Editing a minibinder against an EthD domain-containing protein

The target, an EthD domain-containing protein from Chloroflexota: MQKLVFVLQLRDDMGREEALRYWREAHGPIACKLPGLKKYVQDHATAALEGDLQFGGVAELWFDSREALESALASPEWRATLADVPNFAVLERSWGALVDEVAVV

The starting minibinder, 80 residues long: DDEDSEEFLRLASIVFKAVLRLAYSLLRRIAKALGLDEEEARKLEKVIEDEAIDAQWEVVSGFYKRRKREEDEEDEEEEQ

Predicted starting complex, target first:
């Protein structure tokens, strides 16, 4: 499996709960349309262990292969997903990575 | 090839974020000069965001579609 991870910074001009609700209820269904997407998880940050919360949450997306991930990135559904992100998050302050998921247990 | 794809995505992301930062810097100055309120400024930001997203998607999708064609052409040659 191939995995894509994004750390999202929420918009400063929305309440945190409002932005997280939008992510769950409005953005989630849009992202779920990605071709080849096998699993989609939103990690909503609820409390910082130190200081203030530094991010809104983490999006985790699973695909069967690198080819499936790349096809999704080329899809119009990916365009629609990115175009919706500014409604709750800040693209230029959010970041992503391709990851190898290692199950230690 | 996976290394080429990862390098391409990294470069595309760097350029995309740089374009957004430049655009937001200019928009803040323009909004101040025109006396725009927050709602009006947000509408201008949305226009720029939509254009940057469209361009990013065209570049990324074009890269992967070209790679897929090249892979298909190699498979056809090997079968002949």
């Amino acid at each position: 499996m191939q995995k894509l991870v994004f750390v999202l910074q929420l918009r400063d001009d929305m309440g945190r709960e409002e932005a997280l609700r939008y992510w769950r209820e409005a953005h989630g269904p849009i992202a779920c349309k990605l071709p080849g997407l096998k699993k989609y998880v939103q990690d909503h940050a609820t409390a910082a262990l130190e200081g203030d919360l530094q991010f809104g949450g983490v999006a985790e997306l699973w695909f069967d292969s690198r080819e499936a991930l790349e096809s999704a990135l080329a899809s119009p559904e990916w365009r629609a997903t990115l175009a919706d992100v500014p409604n709750f998050a800040v693209l230029e302050r959010s970041w992503g990575a391709l990851v190898d998921e290692v199950a230690v247990v | 090839d996976d290394e080429d794809s990862e390098e391409f995505l990294r470069l595309a992301s760097i350029v995309f974020k740089a374009v957004l930062r430049l655009a937001y810097s200019l928009l803040r100055r323009i909004a101040k000069a025109l006396g725009l309120d927050e709602e009006e400024a947000r509408k201008l930001e949305k226009v720029i965001e939509d254009e940057a997203i469209d361009a990013q998607w065209e570049v990324v999708s074009g890269f992967y579609k070209r790679r897929k064609r090249e892979e298909d052409e190699e498979d056809e040659e090997e079968e002949q």

The site on the target is mostly helical. It includes the charged R66, E70, R79 and E92 and the nonpolar L73, A74, P76, W78, L82, A83, P86 and L91, along with loop residues such as R11, S75 and S94. The binder faces it with two helices. All structures and binding effects described here are computed, and none is measured. Each mutant is built on and compared with the current lead, the best design so far, which at first is the starting sequence.

1. What does R42->Y do in the binder's second helix? Predicted binding is reduced. The arginine lies near the target's R11, so removing one of two positive charges might seem sensible. Yet the tyrosine mutant cannot be placed reliably on the target, suggesting that arginine offers something that outweighs the repulsion.

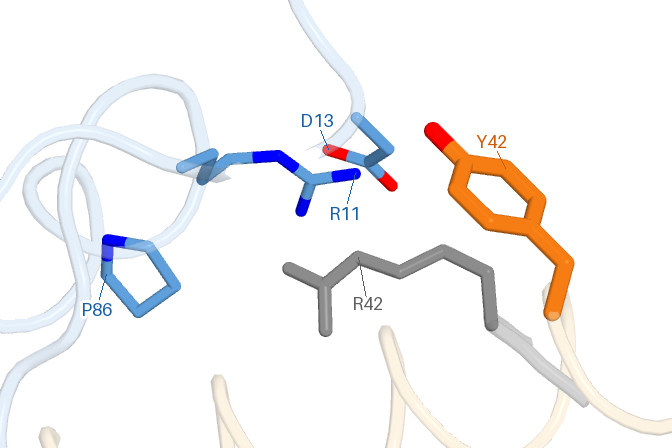
R42->Y overlaid on the earlier design's pose, with the old side chain in gray, the new one in orange and target residues R11, D13 and P86 in blue. In every panel, a dashed line is a polar contact in that particular model; only those that persist from model to model count as bonds in the text.

2. How does E6->N, in the first helix, fare? Computed binding goes up, and this mutant becomes the current lead. A salt bridge to the target's R66 gives way to a hydrogen bond with the same residue. The neutral amide may suit this spot because it keeps a polar link while removing negative charge near a helix that also carries the target's E70.

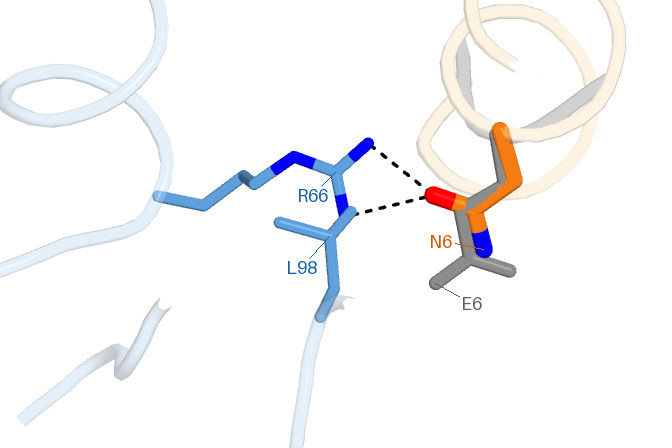
E6->N, with target residues R66 and L98.

3. What follows from Y64->L in the second helix? The edit is predicted to be very harmful. The tyrosine rests against the target's E70 and L73, and with leucine the calculation finds no dependable pose. A shorter, branched side chain probably cannot cover the same surface as the broad ring.

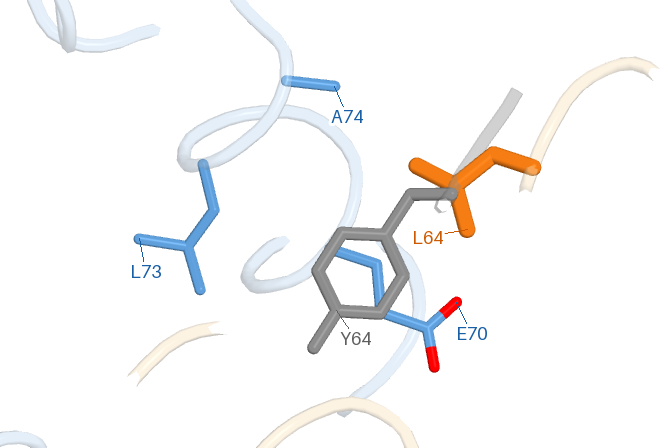
Y64->L, with target residues E70, L73 and A74.

4. What about K17->R together with E49->P? This mutant is a far poorer predicted binder. In the current lead, K17 lies against the target's E92 and hydrogen-bonds to its S94 backbone, while E49 touches the target's P86. The mutant's placement is uncertain. Proline tends to disrupt a helix, making it a plausible culprit, but the two edits cannot be judged separately.

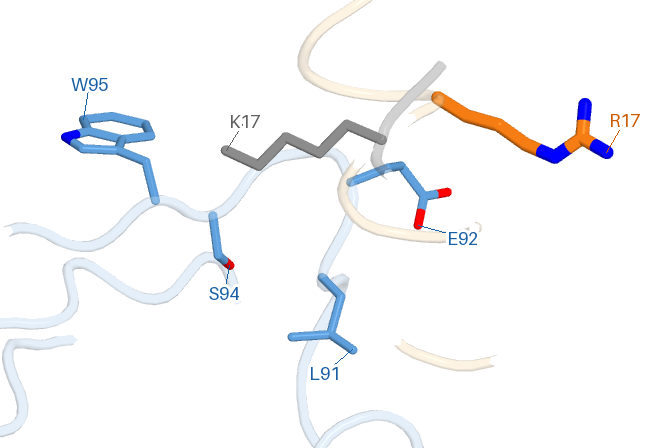
K17->R, with target residues L91, E92, S94 and W95.

5. How does the calculation treat L20->I with Y64->H? It strongly disfavors the pair. The binder's L20 lies against the target's E92, and Y64 against E70 and L73, but no trustworthy pose emerges after the edits. Histidine is smaller and more polar than tyrosine and may fall short as leucine does, though the isoleucine could also contribute.

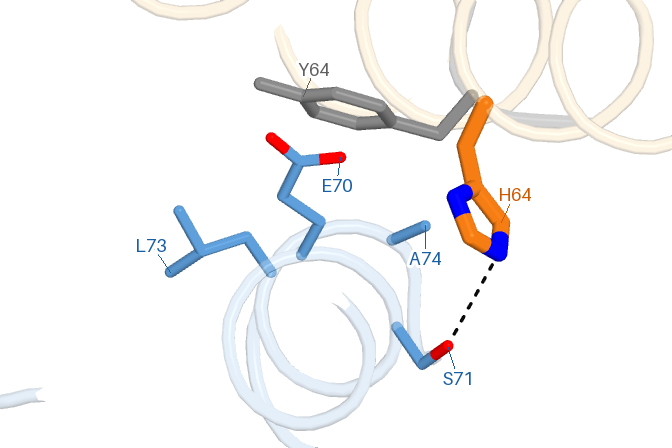
Y64->H, with target residues E70, S71, L73 and A74.

6. What happens with K17->Q and L20->F? Computed binding goes down. Q17 loses the lysine's contacts with the target's E92 and S94, while F20 meets L91 instead of E92. Further along the helix, the binder's F8 and L9 gain contacts, and its D2 and S5 lose theirs with the target's R66. The helix seems to settle differently, and neither edit can be singled out.

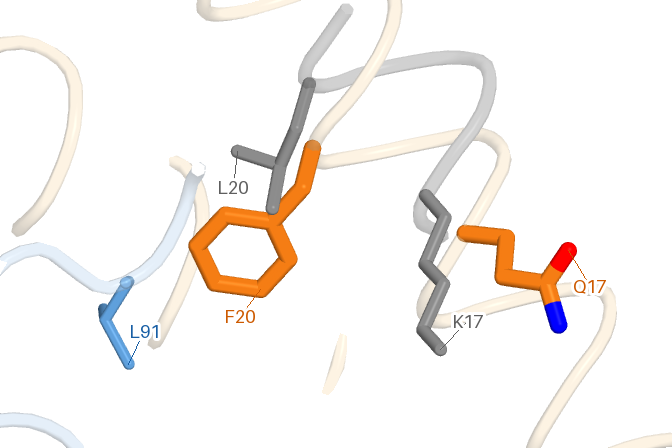
K17->Q and L20->F near the target's L91, with the old binder overlaid on the new pose.

7. What comes of L9->D plus R21->Q, both in the first helix? Predicted binding is sharply reduced. L9 makes a nonpolar contact with the target's L73, and R21 both touches E92 and hydrogen-bonds to its backbone. The mutant has no reliable pose. Placing an acid beside a leucine and removing a positive charge beside a glutamate could each be costly.

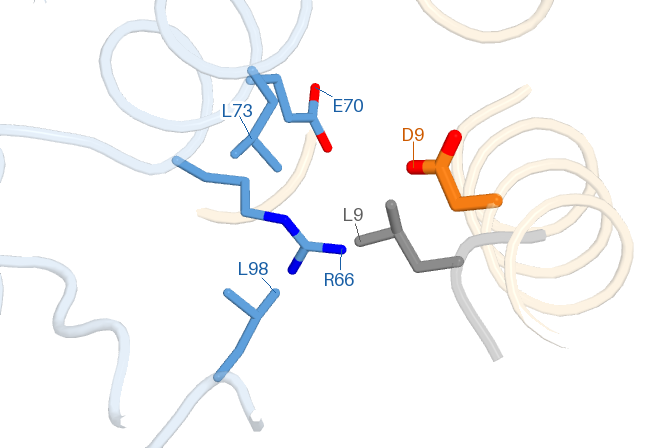
L9->D, with target residues R66, E70, L73 and L98.

8. Where does K17->R with L20->Q leave the design? Computed binding goes down steeply, and the pose becomes uncertain. Both original residues press on the target's E92. Glutamine gives up leucine's nonpolar surface, and arginine's larger tip may fit poorly at the target's S94 backbone. Since K17->R again has a companion edit, its own effect remains unknown.

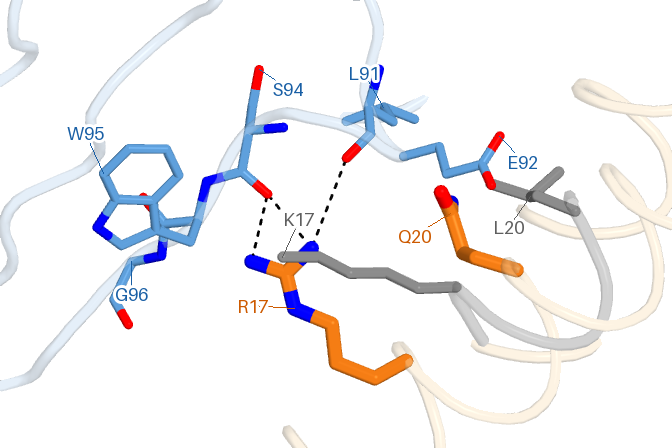
K17->R and L20->Q, with target residues L91, E92, S94 and W95.

9. What is the effect of F16->V in the first helix? The calculation disfavors it heavily. The phenylalanine lies against the target's L91, whereas the valine mutant finds no convincing placement. Valine is nonpolar too, so the likely problem is its short reach, perhaps along with its weaker preference for helices.

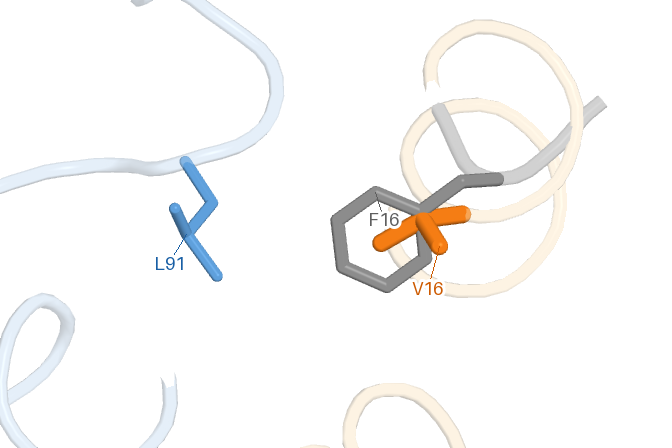
F16->V, with the target's L91.

10. How do D2->N and E51->K work out together? Predicted binding is improved, and both edits enter the current lead. N2 keeps the aspartate's contact with the target's R66 without placing a negative charge beside E70. Position 51 has no lasting target contact before or after. Relief of repulsion is a reasonable explanation, but both edits make the binder less negative, and either could matter.

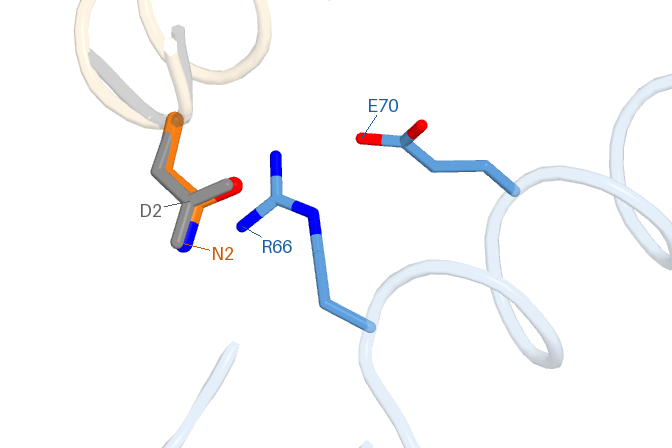
D2->N, with target residues R66 and E70.

11. What does R42->Q bring? The result is a much poorer predicted binder, with no dependable pose. In the current lead, R42 lies against the target's R11 and donates a hydrogen bond to the backbone of P86. With tyrosine also disfavored here, arginine's reach and hydrogen bonding appear to count for more than the nearby like charge.

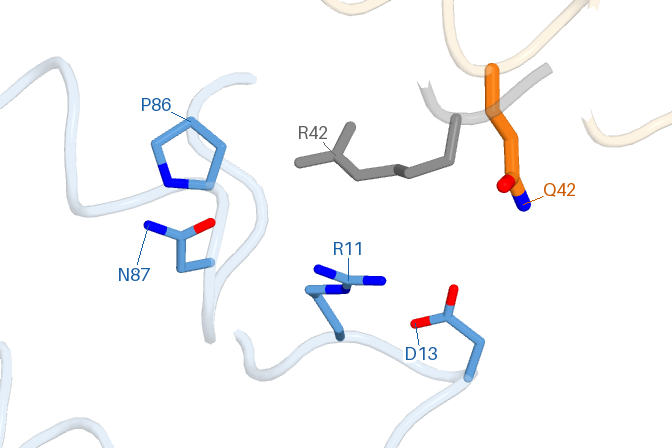
R42->Q, with target residues R11, D13, P86 and N87.

12. What about Y24->K alongside E39->A? The pair is predicted to be helpful, and this mutant is now the current lead. K24 stays against the target's E92, as the tyrosine does, and adds a salt bridge to it. Neither form of residue 39 contacts the target consistently. The new charge pair is an appealing explanation, although the lysine is never tested alone.

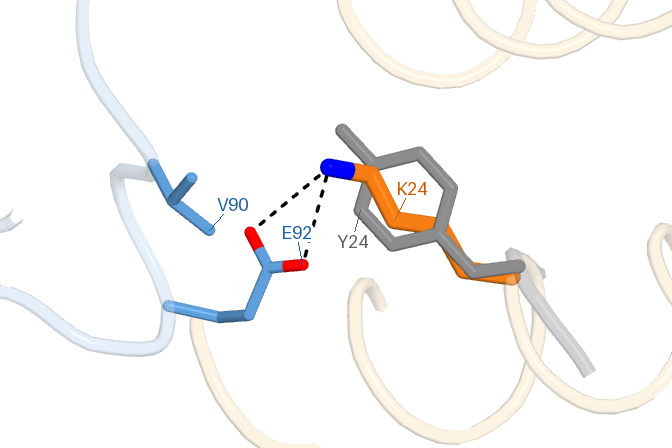
Y24->K, with target residues V90 and E92.

13. Does F63->E, in the second helix, make a difference? Computed binding goes down. Neither side chain holds a contact with the target, but the binder's neighboring Y64 leaves the target's L73 for E67 and S71. The effect seems indirect: the phenylalanine may help hold the helix so that Y64 meets its nonpolar partner.

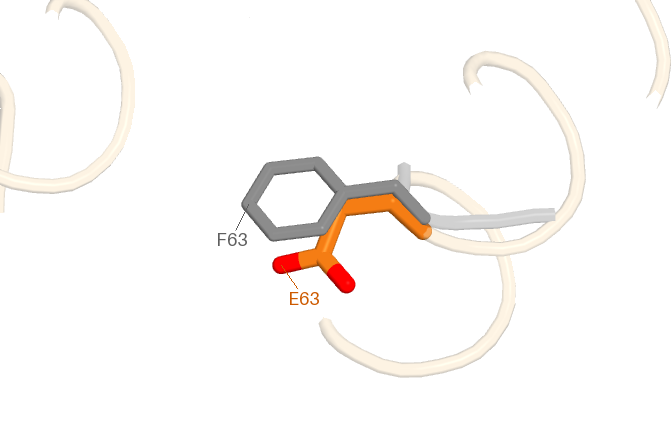
F63->E, with no target residue near enough to be drawn.

14. How does K17->Q do by itself? It is predicted to be harmful. This time glutamine keeps both the contact with the target's E92 and the hydrogen bond to the S94 backbone, and the binder's K65 gains a contact with the target's A74. These contacts do not explain the decline, though losing a positive charge near E92 might.

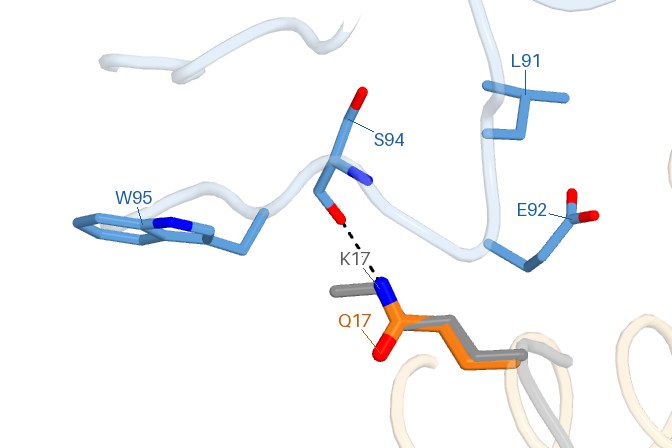
K17->Q, with target residues L91, E92, S94 and W95.

15. What results from R67->K in the binder's second helix? Predicted binding is essentially unchanged, so the current lead keeps its arginine. R67 only grazes the target's E70, whereas K67 forms a salt bridge with it, and the binder's K68 gains one with the target's E67. Meanwhile, the binder's S5 loses its hydrogen bonds to the target's R66 and E70. The gains and losses may cancel.

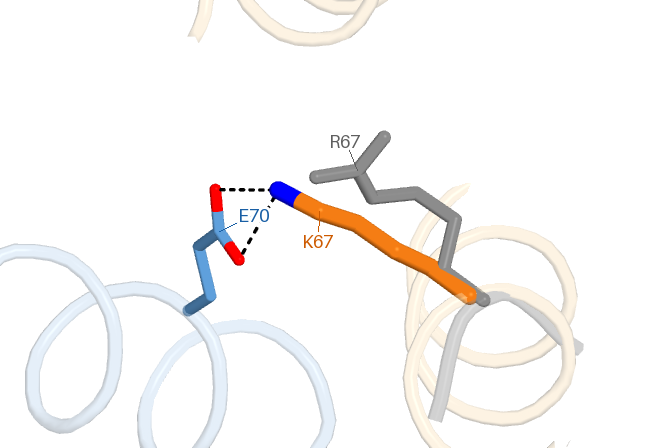
R67->K, with the target's E70.

16. What does S61->A do in the same helix? It is predicted to be harmless but brings no clear gain, and it is not carried forward. Serine and alanine both sit against the target's A74, suggesting that this contact does not depend on the hydroxyl.

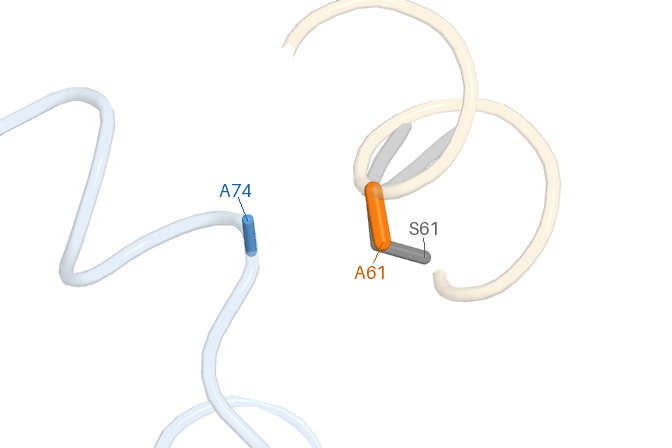
S61->A, with the target's A74.

The best design overall is mutant 12, which carries D2->N, E6->N, Y24->K, E39->A and E51->K. It is a far better predicted binder than the starting design, and its interface is modelled with confidence.

Its sequence: DNEDSNEFLRLASIVFKAVLRLAKSLLRRIAKALGLDEAEARKLEKVIEDKAIDAQWEVVSGFYKRRKREEDEEDEEEEQ

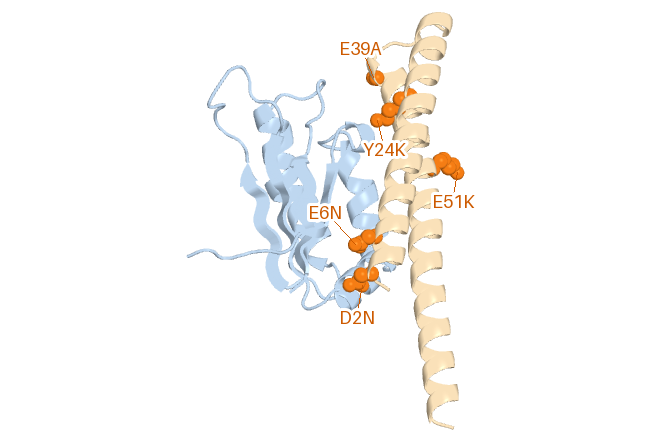
The whole final complex, with the target in pale blue, the binder in pale orange and the side chains that differ from the start as orange spheres.

What, then, does this target want from a binder? The predictions favor large aromatic side chains at binder position 16, against the target's L91, and at 64, against its E70 and L73. Around the target's E92 they favor the binder's K17, L20, R21 and K24, a positive cluster with one nonpolar member, though only K17 is tested alone. They also favor arginine at 42, reaching the target's P86 backbone, and neutral amides facing its R66, with clearer evidence at position 6 than at 2.

In the model, the binder's L9 covers the target's L73, its I53 fits against L82, A83, P86 and L91, its W57 spans A74, S75, P76, W78 and R79, and its D54 pairs with R79. The last three are never edited, so their importance is inferred from contacts alone. Position 61 accepts serine or alanine, and 67 accepts arginine or lysine.

The predictions argue against shrinking F16 or Y64, neutralizing K17 or R42, and putting an acid at 63, even though that position does not steadily touch the target. An acid at 9 and a proline at 49 are also suspect, although each appears only in a double mutant.